# A minibinder against a PemK-like protein

Target, a PemK-like protein from Bacillota: MISINEDRKKLMDDILTLQQKELEACDDLRALYISMLNHHNHHNDHSCTEKGVDIRVGDICYIDFGNAFIEEIGFQHFGLILSLCKNKAYVVPMSGNERAYAQAYSKDTLNGKKHLMRLEKVGRMKKRSVLFINDSKWINTARVIDVKGHLKRDSQVFREIMTRVKDMIS

Starting binder, 70 residues: MTDDEARRELRKLLLDALFEGAWTWDQALDDVIAYAREDGLPDEFITEARRLIDEARAKGRDPAKFAFSL

Co-folded model of the target and the binder:
């Protein structure tokens, strides 16, 4: 009969073995490391305010989304803040992926992918982006690392984004 | 510019260099100059950011851990 300490030790060894395989398979160890540091430092923070970061609706933020399954936006990406409620934000993840940008729906590419929307460079962003409408989600704002830019809530672009998000979920 | 505004702007400059472009300290130093000039920051920001990066590098600190201490 295995003691509680022996059961615990075996589980820890199994976890470490699995983690080693995942590290060996990881394409971007720096992004994983940054995500692990963010979680280690901030998973007990109630909000980004405890990190000294203030956000508002319309901010484009640098966000650690953490580990993702295939076709989910993971690790560090920009995200647009669409709504705030208590300690959470509803965000649309963004990527600078040029292939996704080329495939995104627009008035000039009517057969483009409707879950993708182009967004030109804003604020301190270094390049243009694509919004992943179908990966929109509520997050704890403690995941926010910094604010990069701002889209005014009453701008045409912001209203279009809101329409696309609402259409995706209705 | 107030001291609080300057501190926040310096933090943003360092985070831009450390998270968005830099894998290494050498790339972070190059990016600090580029980003500060793109944003029109006084040269004092470049000087202070380089000093902080050089200090962390000399202590053998990891760039990501340094970024999270800002």
């Amino acid at each position: 009969m295995i003691s509680i300490n022996e059961d615990r030790k075996k589980l820890m060894d199994d976890i470490l073995t699995l983690q080693q395989k995942e590290l060996e398979a990881c394409d971007d160890l720096r992004a994983l490391y940054i995500s692990m540091l963010n979680h280690h430092n901030h998973h007990n923070d109630h909000s980004c305010t405890e990190k000294g970061v203030d956000i508002r609706v319309g901010d484009i933020c640098y966000i650690d989304f953490g580990n993702a399954f295939i076709e989910e936006i993971g690790f560090q990406h920009f995200g647009l803040i669409l709504s705030l409620c208590k300690n959470k934000a509803y965000v649309v993840p963004m990527s600078g992926n040029e292939r996704a940008y080329a495939q995104a729906y627009s008035k000039d590419t009517l057969n483009g992918k409707k879950h993708l929307m182009r967004l030109e460079k804003v604020g301190r962003m270094k390049k243009r982006s694509v919004l992943f409408i179908n990966d929109s989600k509520w997050i704890n704002t403690a995941r926010v690392i910094d604010v990069k830019g701002h889209l005014k809530r009453d701008s045409q672009v912001f209203r279009e984004i809101m329409t696309r998000v609402k259409d995706m979920i209705s | 510019m107030t001291d609080d505004e300057a501190r926040r702007e310096l933090r943003k400059l360092l985070l831009d260099a450390l998270f968005e472009g830099a894998w290494t300290w050498d790339q972070a130093l190059d990016d600090v100059i580029a980003y500060a000039r793109e944003d029109g920051l006084p040269d004092e920001f470049i000087t202070e950011a380089r000093r902080l990066i050089d200090e962390a590098r000399a202590k053998g600190r990891d760039p990501a851990k340094f970024a999270f201490s800002l």

The site on the target includes a helical face (Arg30, Tyr33, Ile34, Leu37), strand residues (Tyr62, Phe78, Ile145, Asp146, Lys148) and a basic loop (Arg124, Lys126). All structures and binding effects here are computed predictions; none is measured in a laboratory. Mutations always refer to the binder.

## The binder's first helix and the target's helical face

Step 1 is Asp16Glu/Phe68Trp. Asp16, in helix 1, forms salt bridges with target Arg124 and Lys148; Phe68, in helix 4, rests against target Ile34, Leu37, Asn38 and His42. The model says the pair weakens the interface, so the starting design stays. The variant cannot be placed reliably, leaving the cause open.

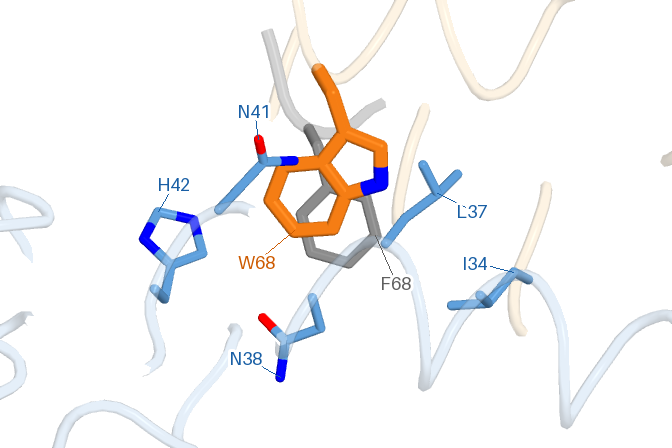
Phe68Trp near target Ile34, Leu37 and Asn38, with the old side chain gray, the new one orange and the target blue. These views use one predicted model apiece and draw its polar contacts as dashes; the text follows the consensus of the predictions, so the two can differ.

Step 2 is Phe19Ile/Glu20Trp/Lys65Asp. In helix 1, Phe19 contacts target Ile34, Tyr62 and Ile145, and Glu20 meets target Phe78 and pairs with Lys148. Lys65, in helix 4, lies against target Leu37. This binder is a stronger predicted hit and becomes the best design so far. Ile19 contacts target Tyr62, Asp146 and Lys148, Trp20 spreads across Phe78, Met125, Lys126 and Lys148, and Asp65 only grazes the target. The broad ring may repay the lost salt bridge, though its contribution is not isolated.

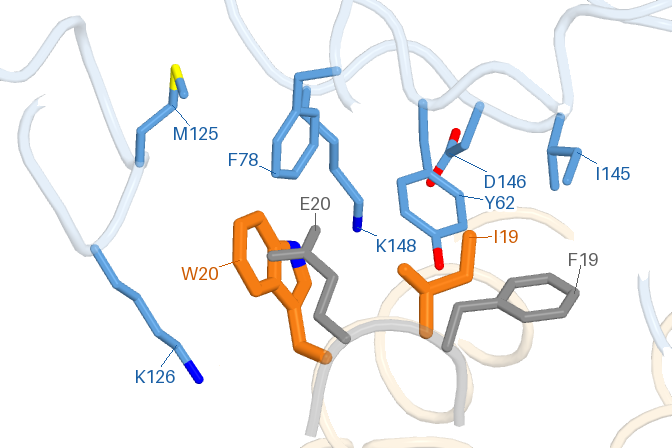
Glu20Trp and Phe19Ile near target Tyr62, Phe78, Met125 and Lys126.

Step 3 is Ala56Asn/Asp62Tyr. Ala56, in helix 3, has no lasting target contact; the loop residue Asp62 pairs with target Arg30 and touches Tyr33. In a word, the prediction is better, and both mutations are kept. Asn56 stays off the target. Binder Tyr62 loses the salt bridge but lies against target Tyr33, which also gains a hydrogen bond with binder Asp65. Contact between aromatic rings plausibly helps.

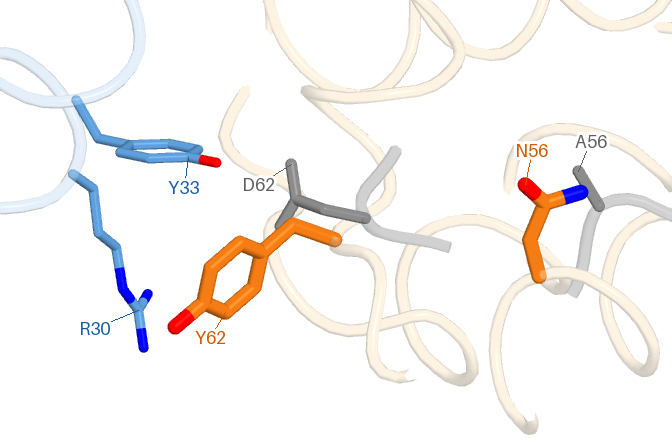
Asp62Tyr and Ala56Asn, with target Arg30 and Tyr33.

Step 4 is Leu15Lys/Trp23Asp/Ala64Gly. Leu15, in helix 1, contacts target Ile145 and Asp146; the loop residue Trp23 covers target Arg30, Tyr33 and Ile34; Ala64, in helix 4, brushes target Ile34 and Leu37. Carrying these mutations, the binder is predicted to interact far more weakly than the best design so far. No dependable pose emerges. Replacing hydrophobic side chains with charges is a likely cost, and glycine may loosen the helix.

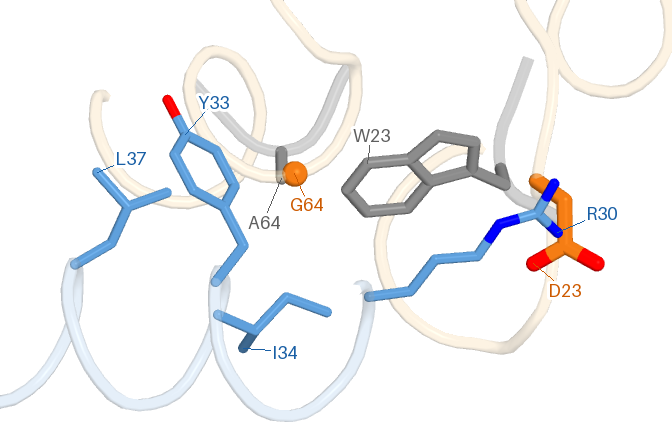
Trp23Asp and Ala64Gly overlaid on the earlier pose, near target Arg30, Tyr33, Ile34 and Leu37.

Step 5 is Trp20Thr/Asp65Glu. Trp20 lies across target Phe78, Met125 and Lys126, and Asp65 hydrogen-bonds to target Tyr33. The model says this weakens the interface. Glu65 preserves the hydrogen bond, while Thr20 only skims target Lys126. Lost packing may contribute, but the pair does not establish that position 20 needs a ring.

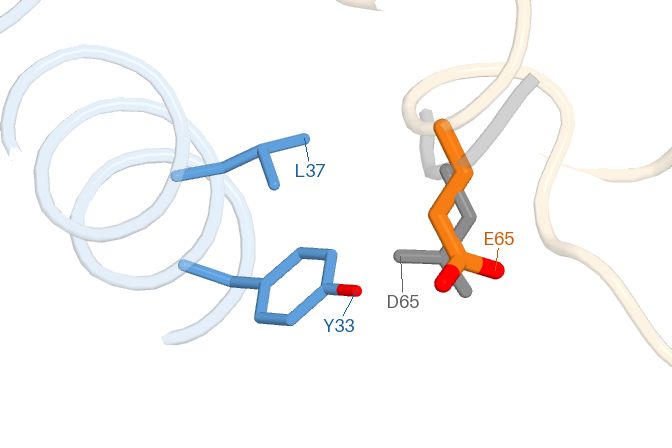
Asp65Glu beside target Tyr33 and Leu37.

Step 6 is Ile19Arg/Trp20Ser/Arg61Gly. Ile19 touches target Tyr62, Trp20 sits as before, and the loop residue Arg61 has no stable target contact. This binder is a comparable predicted hit and is not adopted. Ser20 and Gly61 stay off the target, while Arg19 reaches target Tyr62 and Phe78 despite the like charge of nearby Lys148. Its long side chain may replace some of the tryptophan's packing.

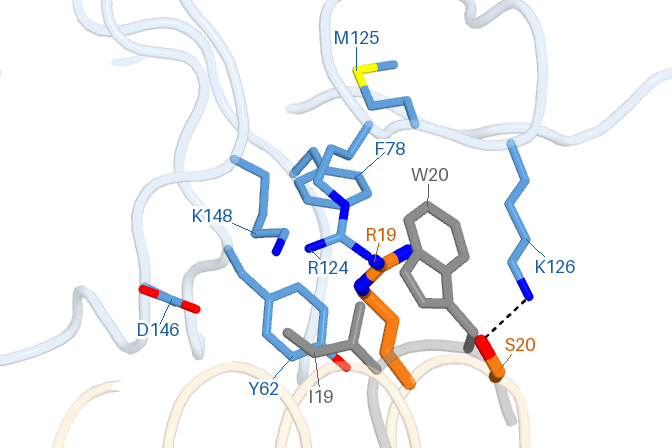
Ile19Arg and Trp20Ser near target Tyr62, Phe78, Lys126 and Lys148.

## Around target Ile34 and Ile145

Step 7 is Leu15Pro/Ile19Gln/Trp23Glu. The old residues contact target Ile145 and Asp146, Tyr62, and the helical face, respectively. The predicted verdict is far worse. With no reliable placement, the explanation rests on chemistry: proline probably distorts helix 1, and glutamate cannot supply tryptophan's nonpolar surface.

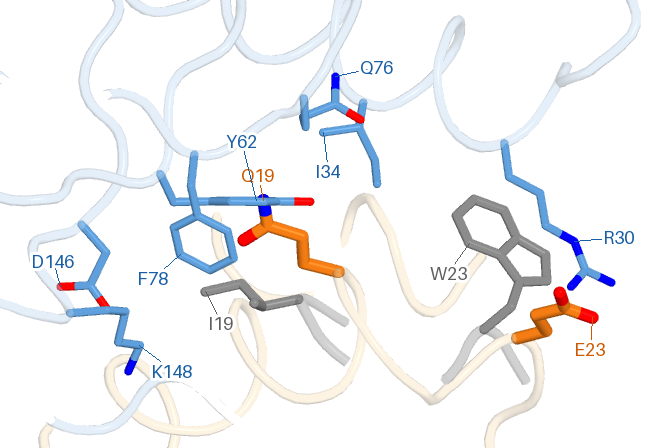
Ile19Gln and Trp23Glu overlaid on the earlier pose, near target Arg30, Ile34 and Tyr62.

Step 8 is Leu15Ile/Phe68Met. Leu15 sits against target Ile145 and Asp146, and Phe68 now contacts target Ile34, Leu37 and Ile145. With this pair, the modelled interaction is far weaker than that of the best design so far. The binding mode is uncertain. Both replacements are hydrophobic, so shape may matter, but their effects cannot be separated.

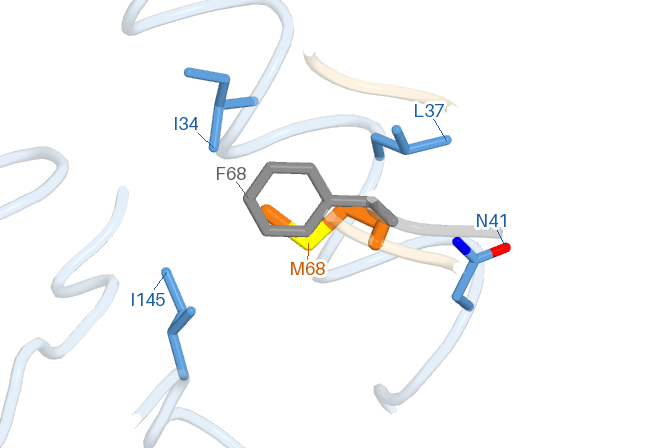
Phe68Met near target Ile34, Leu37, Asn41 and Ile145.

Step 9 is Trp23Asp/Ala64Tyr. Trp23 covers target Arg30, Tyr33 and Ile34, while Ala64 just reaches target Ile34 and Leu37. The model says the interface weakens greatly, and it settles on no pose. Every acidic replacement of Trp23 has fared this way, suggesting the ring matters, although Tyr64 could also crowd the site.

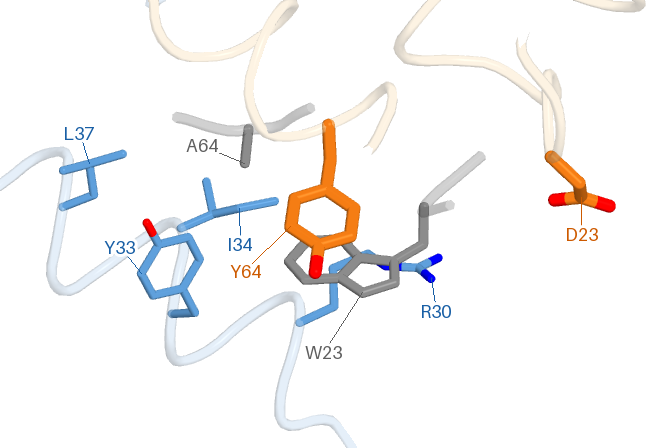
Ala64Tyr and Trp23Asp near target Arg30, Tyr33, Ile34 and Leu37.

Step 10 is Leu15Val/Tyr62Met. Leu15 contacts target Ile145 and Asp146, and binder Tyr62 leans on target Tyr33. This binder is a weaker predicted hit. Val15 touches target Tyr62 and Ile145 but loses Asp146, and Met62 makes no lasting contact. Reduced packing at either position could be responsible.

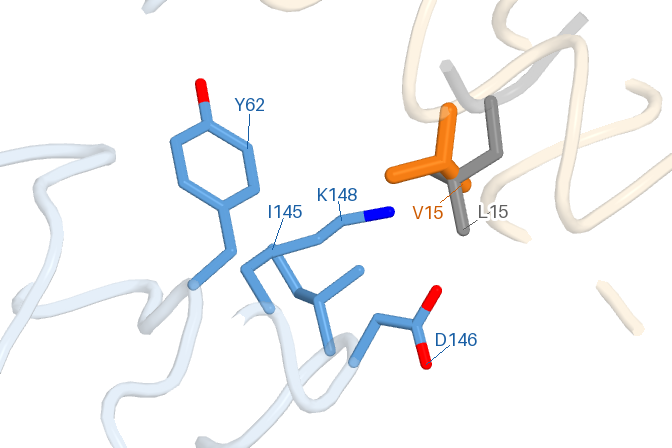
Leu15Val near target Tyr62, Ile145, Asp146 and Lys148.

Step 11 is Asp16Pro/Asp65Glu. Asp16 pairs with target Lys148, close to the like-charged Asp146, and Asp65 hydrogen-bonds to target Tyr33. Summed up, the prediction is far worse, with no trustworthy pose. Proline is the likelier cause: it removes the charge and disrupts helical hydrogen bonding, whereas Glu65 kept its contacts in step 5.

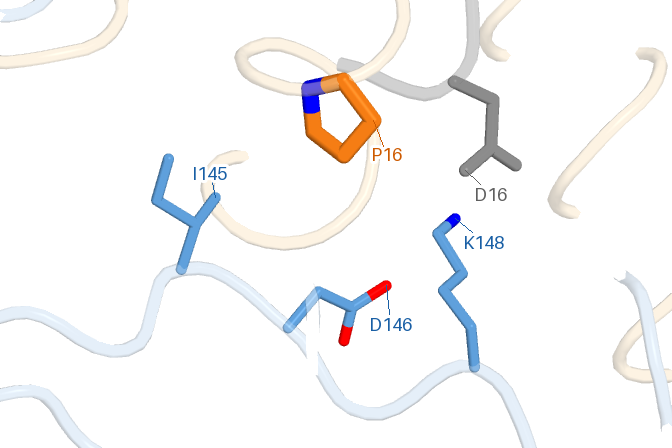
Asp16Pro near target Ile145, Asp146 and Lys148.

Step 12 is Leu15Glu/Ile19Leu/Phe68Leu. Leu15 meets target Ile145 and Asp146, Ile19 target Tyr62, and Phe68 target Ile34, Leu37 and Ile145. Carrying these, the binder is expected to bind far more weakly, and its position is unresolved. Glu15 would bring a negative charge beside target Asp146, and Leu68 offers less surface than a ring.

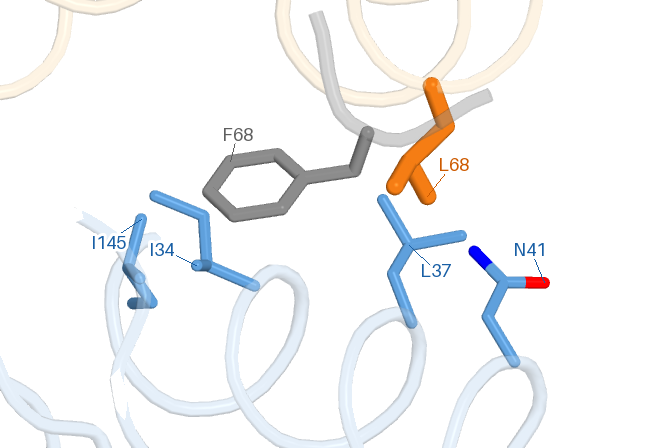
Phe68Leu overlaid on the earlier pose, near target Ile34, Leu37 and Ile145.

## Along target Asp146 and Lys148

Step 13 is Lys12Ala/Gly60Glu. Neither Lys12, in helix 1, nor the loop residue Gly60 holds a steady target contact at this point. The model says the pair strengthens the interface, making this the best design so far. Ala12 forms a backbone hydrogen bond with target Lys148, while Glu60 stays off the target. Binder Arg11 gains a salt bridge with target Asp146, and binder Asp16 with target Arg124. A small, helix-favoring residue may let helix 1 seat more closely.

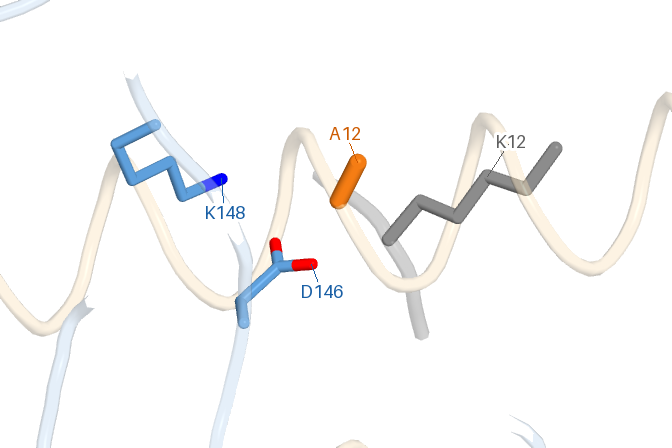
Lys12Ala beside target Asp146 and Lys148.

Step 14 is Leu15Ile/Glu48Ile/Ala64Val. Leu15 contacts target Ile145 and Asp146, Glu48 in helix 3 has no regular target partner, and Ala64 lightly touches target Ile34 and Leu37. This binder is a stronger predicted hit, and all three mutations are kept. Ile15 adds target Lys148, Val64 nestles against target Tyr33, Ile34 and Leu37, and Ile48 makes no lasting contact. Fuller packing probably helps. Ile15 is tolerated here, which points toward Phe68Met as the problem in step 8, although the background differs.

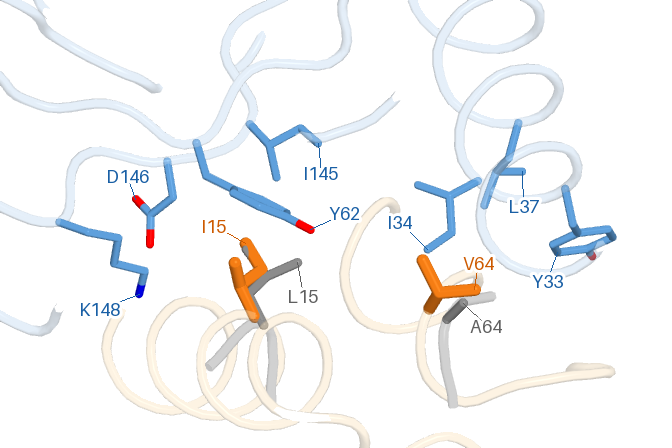
Leu15Ile and Ala64Val near target Tyr33, Ile34, Leu37, Ile145 and Lys148.

Step 15 is Ala12Glu/Arg61Val. Ala12 has its backbone hydrogen bond with target Lys148, and Arg61 now hydrogen-bonds to target Tyr33. The short verdict from the model is far worse. Glu12 keeps its bond, but Val61 leaves the target, binder Asp16 loses target Arg124, and binder Trp20 loses target Met125. Repulsion between Glu12 and target Asp146 may shift helix 1.

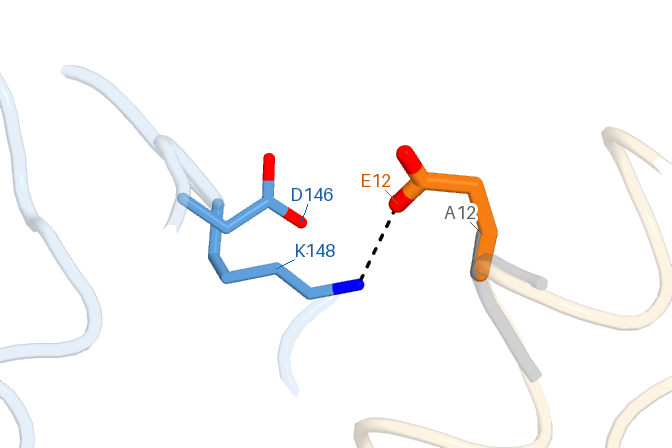
Ala12Glu near target Asp146 and Lys148, with the old binder overlaid on the new pose.

Step 16 is Asp16Glu/Ile19Pro. Asp16 bridges target Arg124 and Lys148, and Ile19 now contacts target Tyr62, Phe78 and Lys148. With these mutations, the computed interaction is far weaker than that of the best design so far. Glu16 retains only Arg124, and Pro19 scarcely reaches target Tyr62. Binder residues 11, 12 and 15 also lose contacts, consistent with proline distorting the helix.

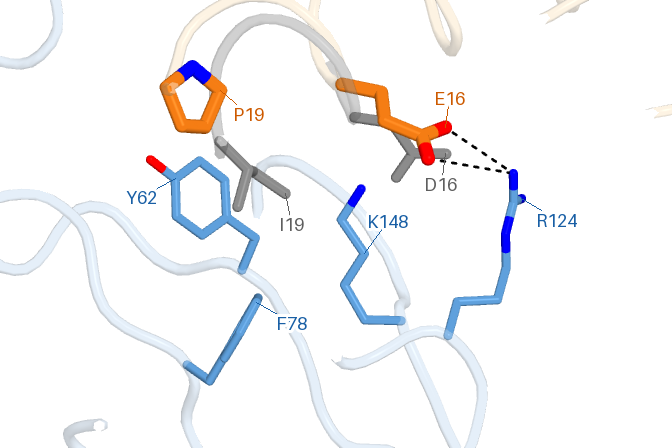
Asp16Glu and Ile19Pro near target Tyr62, Phe78, Arg124 and Lys148.

Step 17 is Ile15Val/Asp39Ile/Phe68Tyr. Ile15 contacts target Ile145, Asp146 and Lys148; Asp39, in helix 2, pairs with target Arg124; Phe68 meets target Leu37, Asn38 and Ile145. The model says the interface weakens. Val15 loses target Asp146, and Ile39 cannot form the salt bridge. Tyr68 hydrogen-bonds to target Asn38 and reaches Asn41 and His42, but leaves Ile145. Its gains apparently do not cover the losses.

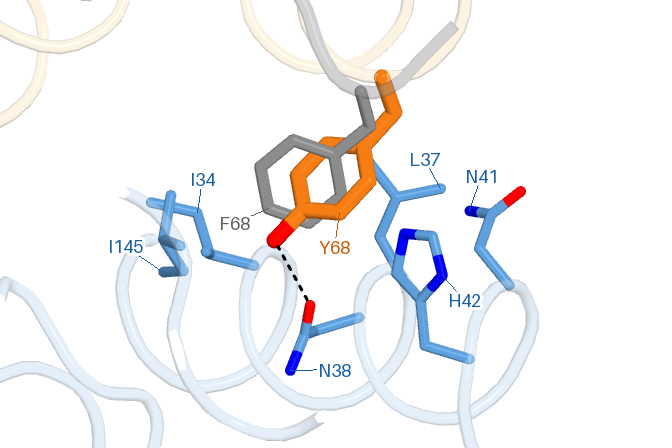
Phe68Tyr near target Leu37, Asn38, Asn41, His42 and Ile145.

## What the target wants from a binder

The best design overall comes from step 14 and carries the mutations of steps 2, 3, 13 and 14. It is predicted to be far better than the start, with a confidently modelled interface.

Final binder: MTDDEARRELRALLIDALIWGAWTWDQALDDVIAYAREDGLPDEFITIARRLIDENRAKERYPVDFAFSL

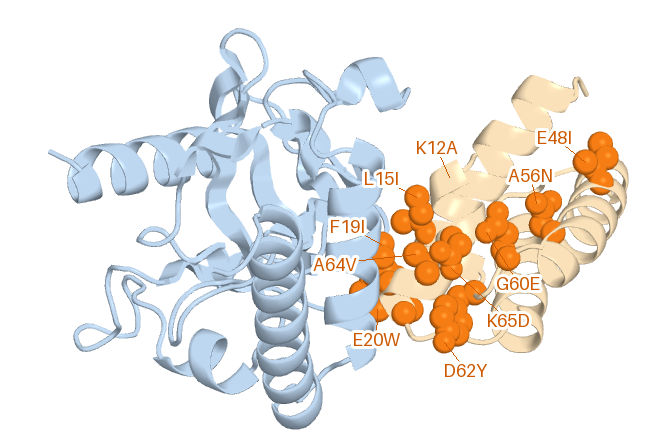
The final complex, with the target pale blue, the binder pale orange and side chains that differ from the start as orange spheres.

Because mutations come in groups, individual preferences are inferences. Against the target's strands, the predictions favor an unbroken helix 1 with a small residue at 12, isoleucine or leucine at 15, and isoleucine at 19. Binder Trp20 covers target Phe78, Met125 and Lys126, though a variant with Arg19 and Ser20 does about as well. Charges should complement the target: binder Arg11 for Asp146, Asp16 for Arg124 and Lys148, and Asp39 for Arg124.

On the target's helical face, the predictions favor rings at binder positions 23, 62 and 68 and a compact valine at 64, with binder Arg61 and Asp65 hydrogen-bonding to target Tyr33.

They disfavor proline in helix 1, charge at 15, acids at 12 or 23, lengthening Asp16, and replacing Phe68, even with another hydrophobic residue.